The target is a pyridoxamine 5'-phosphate oxidase N-terminal domain-containing protein from candidate-phyla bacteria. Its site combines helical surfaces with neighboring strands and a short loop, and the binder is a nanobody.

Target sequence: MDQKVLEFLRKERVCSLTTLLKDGTPHSAAMHFSHLGSPLAFYFSADKAGSKCEDLLDGIPKKAAVVVGFSEEEWITLQMEGKIQVVSDPQAVAEIKKIHYVKNPSSKEFESDPGTIFLEFTPTWWRYTDFNINPPTIVSSKNG

Starting nanobody: EVQLVESGGGLVQAGGSLRLSCVASGITISYNYMAWYRQPPGNERDWVATIYDETEDYADSVKGRFTVSRDNAKNTLYLQMNSLEPEDTATYYCWDLGYRIWGQGTLVTVSS

Structure prediction before any mutation:
Amino acid sequence: MDQKVLEFLRKERVCSLTTLLKDGTPHSAAMHFSHLGSPLAFYFSADKAGSKCEDLLDGIPKKAAVVVGFSEEEWITLQMEGKIQVVSDPQAVAEIKKIHYVKNPSSKEFESDPGTIFLEFTPTWWRYTDFNINPPTIVSSKNG
Amino acid sequence: EVQLVESGGGLVQAGGSLRLSCVASGITISYNYMAWYRQPPGNERDWVATIYDETEDYADSVKGRFTVSRDNAKNTLYLQMNSLEPEDTATYYCWDLGYRIWGQGTLVTVSS
């Protein structure tokens, strides 16, 4: 993954996450996120009773979208499409907590809540656009 | 086809040192979230050390004695183990979080 995209992700803490409800309705929420750069993956702490998790509790990857960067001051955005699922492996959850709570310390207040789960978003497509340059800089996962 | 292969285990006297290696093939591990775990005889796997990007973290029982590192040119993760104690006897495994891949393990035996 391009280093400028990784630097952008390190600075950003909030994204828009879109999931599908059981009836197919798109549901969007502002979320704190953490990430891995290799392989590219994104993590969210969520309440399993929340609407965004309505169709996720069977543990099957579902369609989702994520946008990072929607500030008019920065003019940089990352658009992503992919799959989201609940992380069920307790060992993976333990390690994801280390990443997520370092980046998002306020989320740690909910660590002991019995409804707290972690979601993993895996992009299948992404596009980074920097509009501060003319023509805009574009980096994409697009393959041929 | 994606593999992690540990080596460098063996028998060592208490107070001695060993360096374990974990060679990756089929993936590049330069910035991956990688960890060392160990499984003492008859027990569950315990977390030992983690490396992610430029950050390292250690279990309390090994702080100051063990060092995790990686060599990007060799696609290899290392665990330097110093001041070994009999309680360090275990099979040591490397693990990649993002790919969810374990190595096969390498046995370390520390004799008193």

Numbering runs sequentially along each chain, with no antibody scheme. All structures and reported effects come from computational prediction, not measurement. Each design is built on, and compared with, the best so far, called the template.

## Design 1: position 95

Problem: What does p.Trp95Tyr do in CDR3?

Solution: The design ranks far lower, and the template stays. Trp95 lies against target Gln91, Ala92 and Glu95, whereas the tyrosine variant yields no reliable binding pose. The smaller ring may cover this helix too poorly.

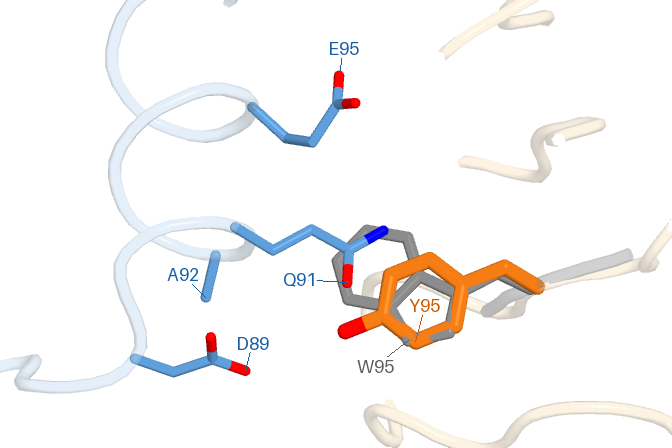
p.Trp95Tyr overlaid on the template's pose near target Gln91, Ala92 and Glu95, with the old side chain gray, the new orange and target residues blue. Here and below, any dashes link polar atoms that lie close in one sampled model; the discussion ignores those that don't recur across predictions.

## Design 2: position 53

Problem: How does p.Asp53Glu fare in CDR2?

Solution: It is predicted to bind more tightly and becomes the template. Either acid forms a salt bridge with target Arg10. Glutamate reaches farther, but the unchanged contact does not explain the gain.

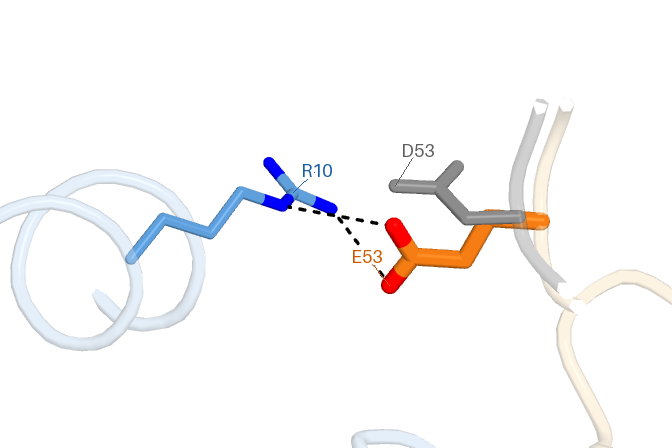
p.Asp53Glu beside target Arg10.

## Design 3: position 53

Problem: What follows from p.Glu53Tyr?

Solution: The modelled interface deteriorates, so Glu53 stays. Tyrosine rests against target Arg10 and His35 and hydrogen-bonds to His35 and the Leu6 backbone, but the salt bridge is gone. Charge pairing seems worth more here than these added contacts.

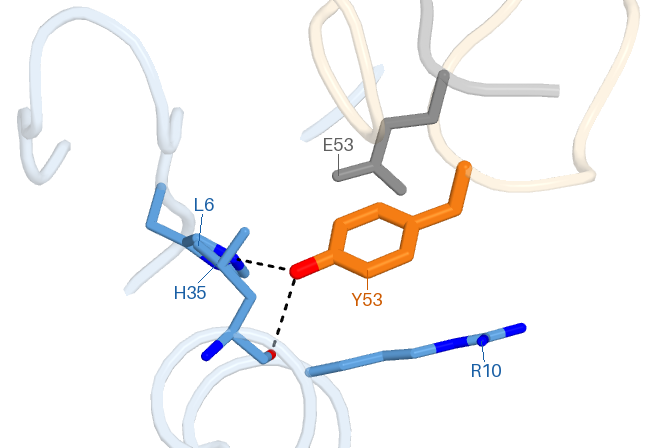
p.Glu53Tyr with target Leu6, Arg10 and His35.

## Design 4: position 99

Problem: Does p.Tyr99Trp in CDR3 matter?

Solution: It is predicted to be harmless, with no gain, and is not kept. Either ring sits against target Pro39, so the larger one apparently adds little.

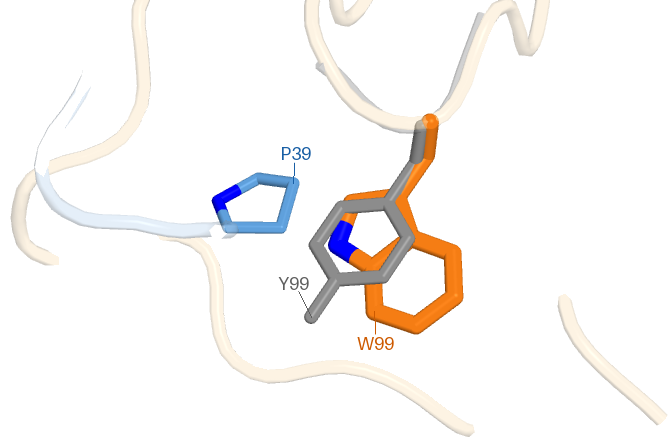
p.Tyr99Trp beside target Pro39.

## Design 5: positions 31 and 57

Problem: What happens with p.Tyr31Leu in CDR1 plus p.Asp57Trp in CDR2?

Solution: The design is expected to be a stronger binder, and both mutations carry forward. Tyr31 only grazes target Gln3, while Leu31 nestles against Leu6, Gly37 and Ser38, forming a backbone hydrogen bond with Ser38. Asp57 has no stable partner, while Trp57 covers target Lys98, Ile99 and Val102. Both plausibly bury nonpolar surface, but neither can take the credit alone.

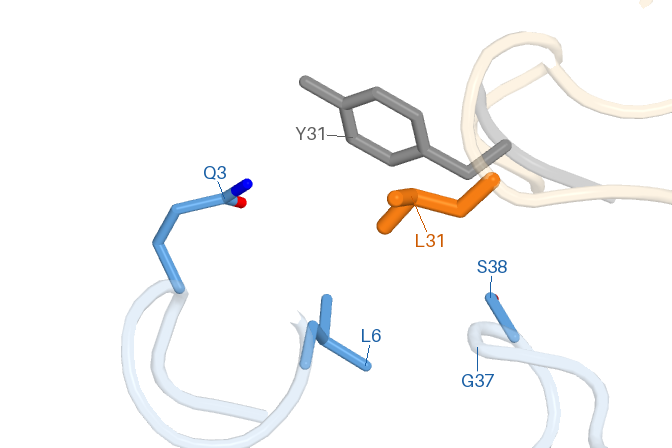
p.Tyr31Leu with target Gln3, Leu6, Gly37 and Ser38.

## Design 6: position 32

Problem: What is the effect of p.Asn32His in CDR1?

Solution: It ranks about level, and Asn32 stays. Asparagine only brushes target Ser38 and Pro39, whereas histidine touches and hydrogen-bonds to Ser38. Binder Leu31 loses its hold on that serine, so the changes may cancel.

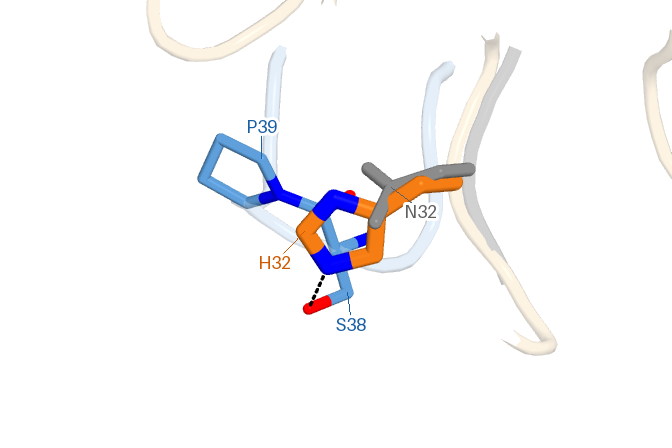
p.Asn32His near target Ser38 and Pro39.

## Design 7: positions 32 and 57

Problem: How do p.Asn32Asp and p.Trp57Asp fare together?

Solution: The design is predicted to bind more weakly and is dropped. Asp32 hydrogen-bonds to the target backbone at Gly37 and Ser38, while binder Leu31 lets go of Ser38. Asp57 gives up tryptophan's contact with target Lys98, Ile99 and Val102. Either mutation could be responsible.

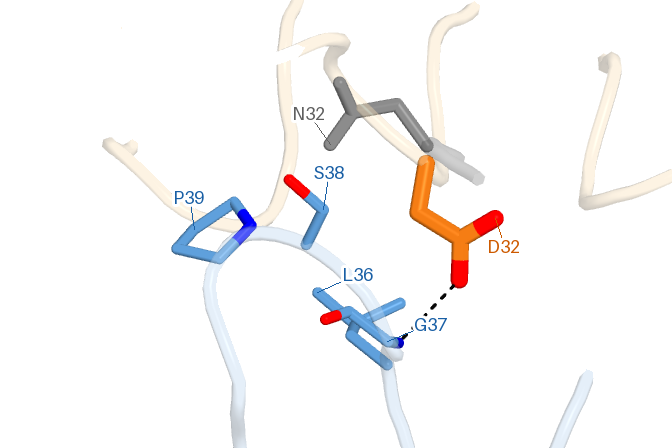
p.Asn32Asp with target Leu36, Gly37, Ser38 and Pro39.

## Design 8: positions 33 and 98

Problem: What comes of p.Tyr33Trp in CDR1 with p.Gly98Glu in CDR3?

Solution: The pair is predicted to be very harmful, and neither is kept. In the template, Tyr33 hydrogen-bonds to target Glu95 and touches Ile99, while Gly98 skims target Leu36 and Pro39. The variant has no dependable pose. Crowding is plausible at either position, as both side chains grow.

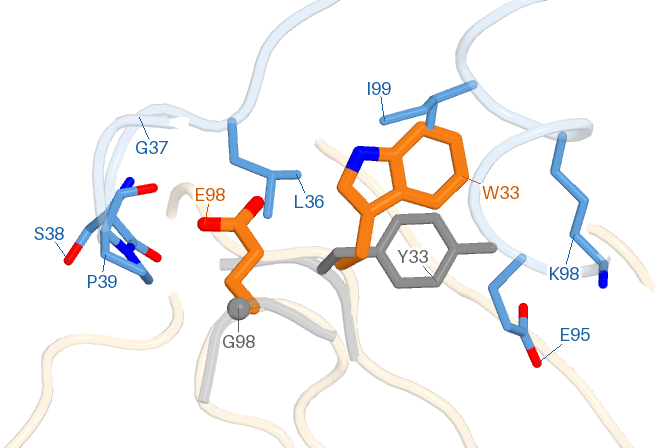
p.Tyr33Trp and p.Gly98Glu overlaid on the template's pose near target Leu36, Pro39, Glu95 and Ile99.

## Design 9: position 98

Problem: What does p.Gly98Ser do alone?

Solution: It ranks lower, so Gly98 remains. Serine makes firmer contact with target Pro39, but binder Leu31 loses its backbone bond to target Ser38. Even a small side chain may disturb the fit against this loop.

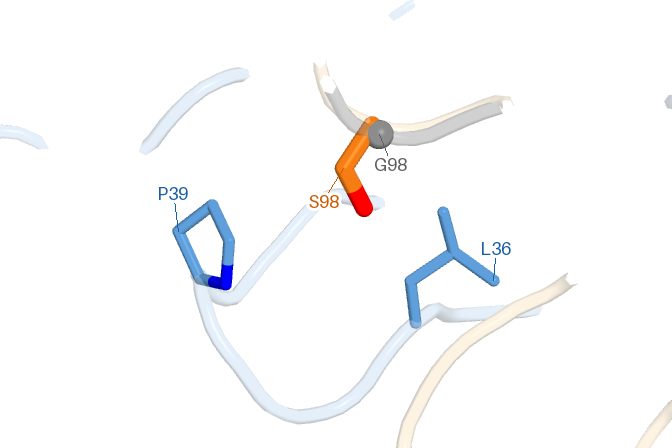
p.Gly98Ser near target Leu36 and Pro39.

## Design 10: position 57

Problem: How does p.Trp57Gln compare?

Solution: Predicted binding is essentially unchanged, and Trp57 stays. Glutamine leaves target Ile99 and Val102 but still lies along Lys98 and hydrogen-bonds to its backbone. A polar contact can apparently stand in for the ring's wider coverage.

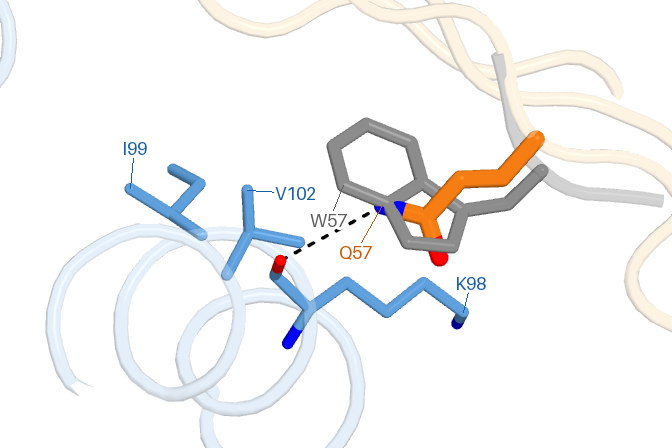
p.Trp57Gln with target Lys98, Ile99 and Val102.

## Design 11: position 35

Problem: What does p.Ala35Asn bring to CDR1?

Solution: The modelled interface deteriorates sharply, and the template stands. Ala35 scarcely meets target Glu95, whereas asparagine presses against it without a hydrogen bond. A larger polar group may be costly in this confined space.

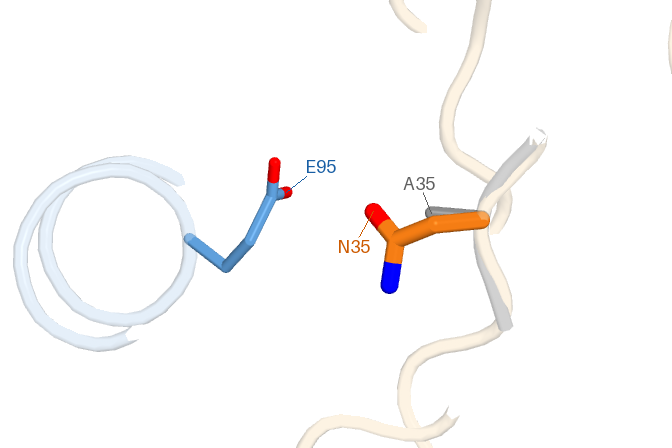
p.Ala35Asn beside target Glu95.

## Design 12: position 52

Problem: What is the result of p.Tyr52Leu in CDR2?

Solution: The design is expected to be a weaker binder, so Tyr52 remains. Tyrosine hydrogen-bonds to the backbone of target His35 and touches Leu36 and Ile99. Leucine keeps only Leu36, and binder Leu31 and Trp57 also lose contacts. The long, hydroxyl-tipped ring probably helps seat the nanobody.

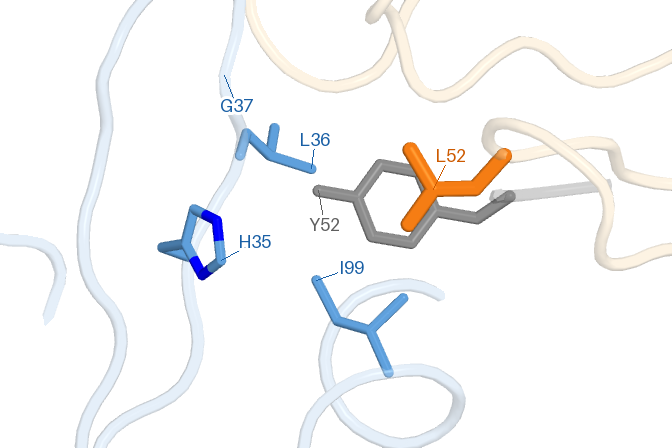
p.Tyr52Leu with target His35, Leu36 and Ile99.

## Design 13: position 50

Problem: How does p.Thr50Tyr in CDR2 turn out?

Solution: It ranks far lower and is discarded. Both residues touch target Lys98, but only threonine hydrogen-bonds to target Glu95. Binder Leu31 and Tyr33 lose hydrogen bonds too, suggesting that the bulky ring disturbs the wider fit.

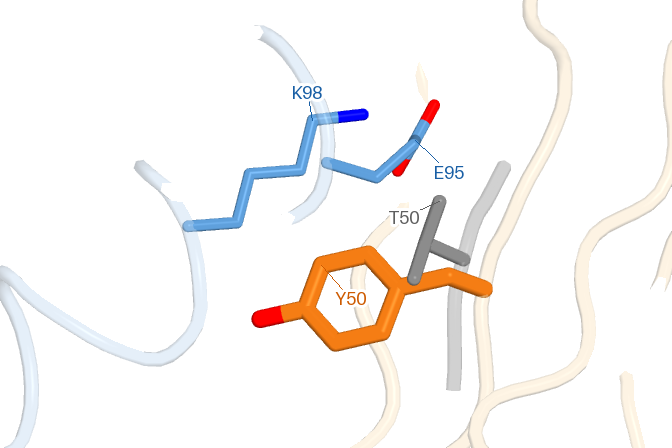
p.Thr50Tyr with target Glu95 and Lys98.

## Design 14: position 55

Problem: What does p.Thr55Gln change in CDR2?

Solution: It is predicted to be helpful and enters the template. Thr55 has no lasting target contact, while the longer glutamine just reaches target Val102. So light a touch hardly explains the gain.

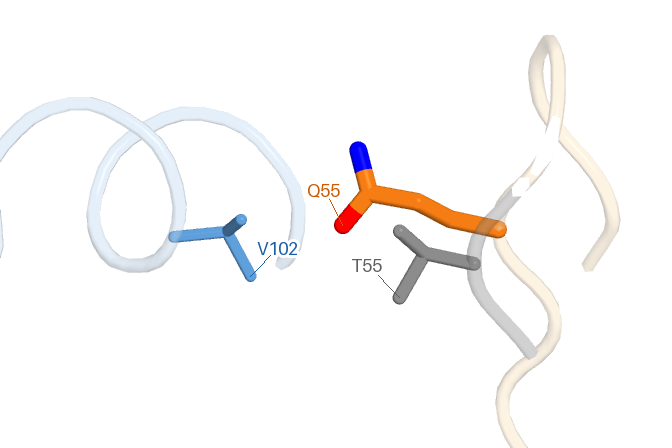
p.Thr55Gln near target Val102.

## Design 15: position 33

Problem: What follows from p.Tyr33Val?

Solution: The modelled interface improves, and Val33 carries forward. Valine gives up tyrosine's hydrogen bonding to target Glu95 but still meets Leu36 and Ile99. Binder Thr28 and Leu31 gain backbone hydrogen bonds to target Ser38 and Gly37, respectively, and binder Leu97 reaches target Tyr43, although binder Asn32 and Tyr37 lose some contact. A compact nonpolar side chain may let the loops settle closer.

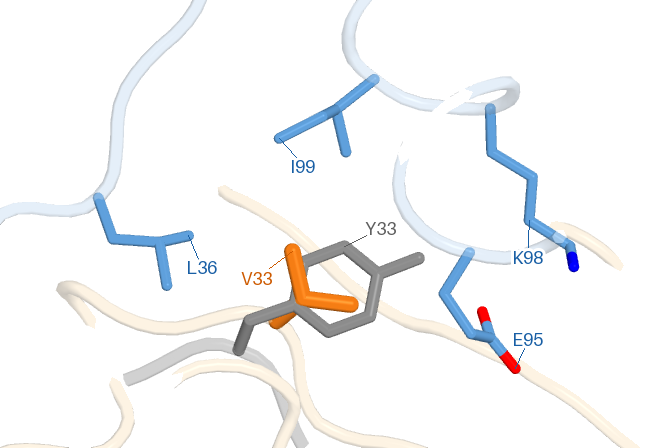
p.Tyr33Val with target Leu36, Glu95 and Ile99.

## Design 16: position 50

Problem: How does p.Thr50Ile fare?

Solution: The design is predicted to bind more weakly, so Thr50 stays. Isoleucine touches target Glu95 and Lys98 but has no hydroxyl to offer the acid. Like tyrosine here, it loses threonine's hydrogen bond, which suggests that a small donor suits this position.

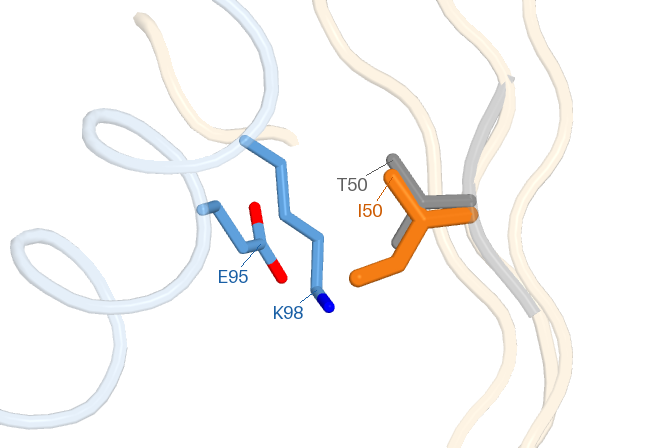
p.Thr50Ile with target Glu95 and Lys98.

## Design 17: position 53

Problem: What does the reversion p.Glu53Asp do in this template?

Solution: It ranks about the same, and Glu53 is retained. Aspartate lies less closely against target Arg10 but preserves the salt bridge. Glutamate's earlier advantage may therefore depend on the surrounding sequence, with charge the steadier requirement.

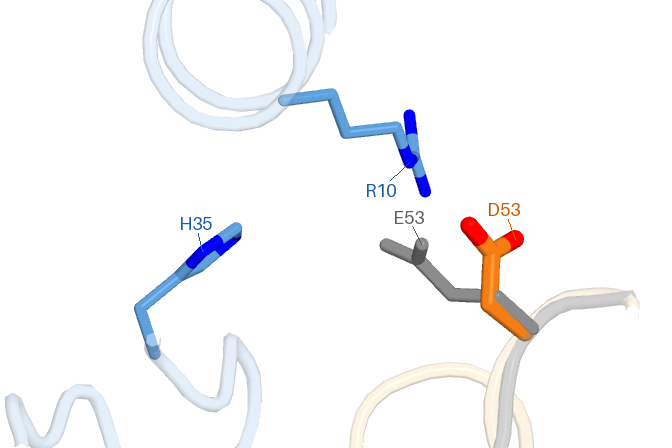
p.Glu53Asp near target Arg10 and His35.

## Design 18: positions 52 and 57

Problem: What happens when p.Tyr52Leu accompanies p.Trp57Asp?

Solution: The design ranks lower, leaving the template unchanged. Leu52 trades target His35 and Leu36 for Lys98, keeping Ile99. Asp57 forms a salt bridge with target Lys98 but leaves Ile99 and Val102. Leu52 alone is unfavorable in an earlier template, so the aspartate's share is unclear.

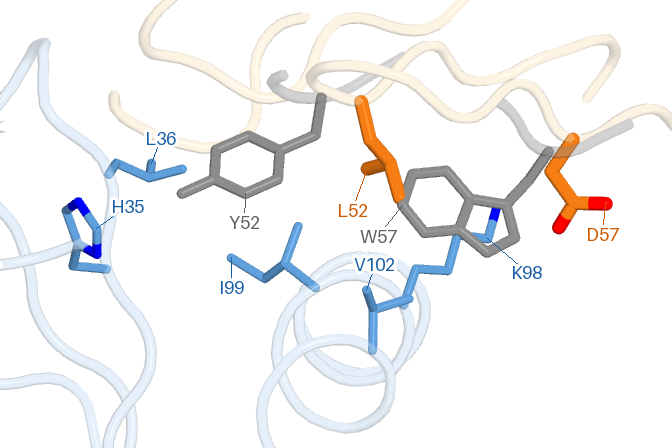
p.Tyr52Leu and p.Trp57Asp with target His35, Leu36, Lys98, Ile99 and Val102.

## The resulting nanobody

Design 15 is the best overall, carrying p.Tyr31Leu, p.Tyr33Val, p.Asp53Glu, p.Thr55Gln and p.Asp57Trp. It ranks far higher than the starting nanobody, and its interface is predicted with confidence.

Final sequence: EVQLVESGGGLVQAGGSLRLSCVASGITISLNVMAWYRQPPGNERDWVATIYEEQEWYADSVKGRFTVSRDNAKNTLYLQMNSLEPEDTATYYCWDLGYRIWGQGTLVTVSS

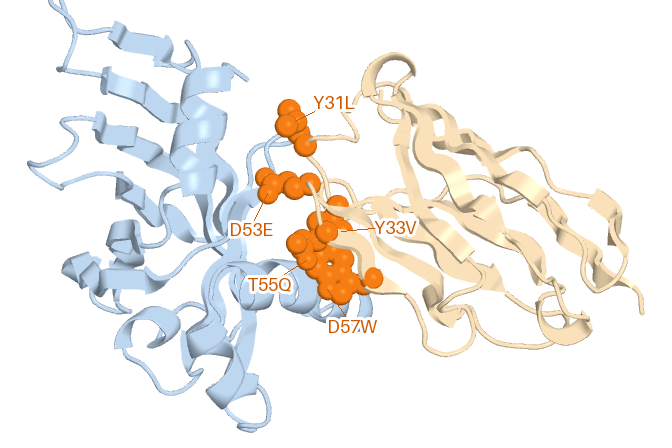
The final complex, with the target pale blue, the binder pale orange and side chains that differ from the start as orange spheres.

## What this target wants

Along the target helix spanning Gln91 to Val102, the predictions favor tryptophan at binder position 95, a small hydrogen-bond donor at 50 facing Glu95, and alanine at 35. Tryptophan or glutamine at 57 can cover target Lys98, and glutamine is preferred to threonine at 55.

Around target His35 to Pro39, they favor compact valine at binder position 33, tyrosine at 52 and glycine at 98, with either tyrosine or tryptophan at 99. Leu31 fits against the target loop, though its benefit is never isolated. Target Arg10 calls for an acid at binder position 53.

The predictions argue against replacing Trp95 or the acid at 53 with tyrosine, putting leucine at 52, or enlarging positions 35, 50 and 98. Extra contacts do not reliably help when they come with the loss of a salt bridge or a well-placed hydrogen bond.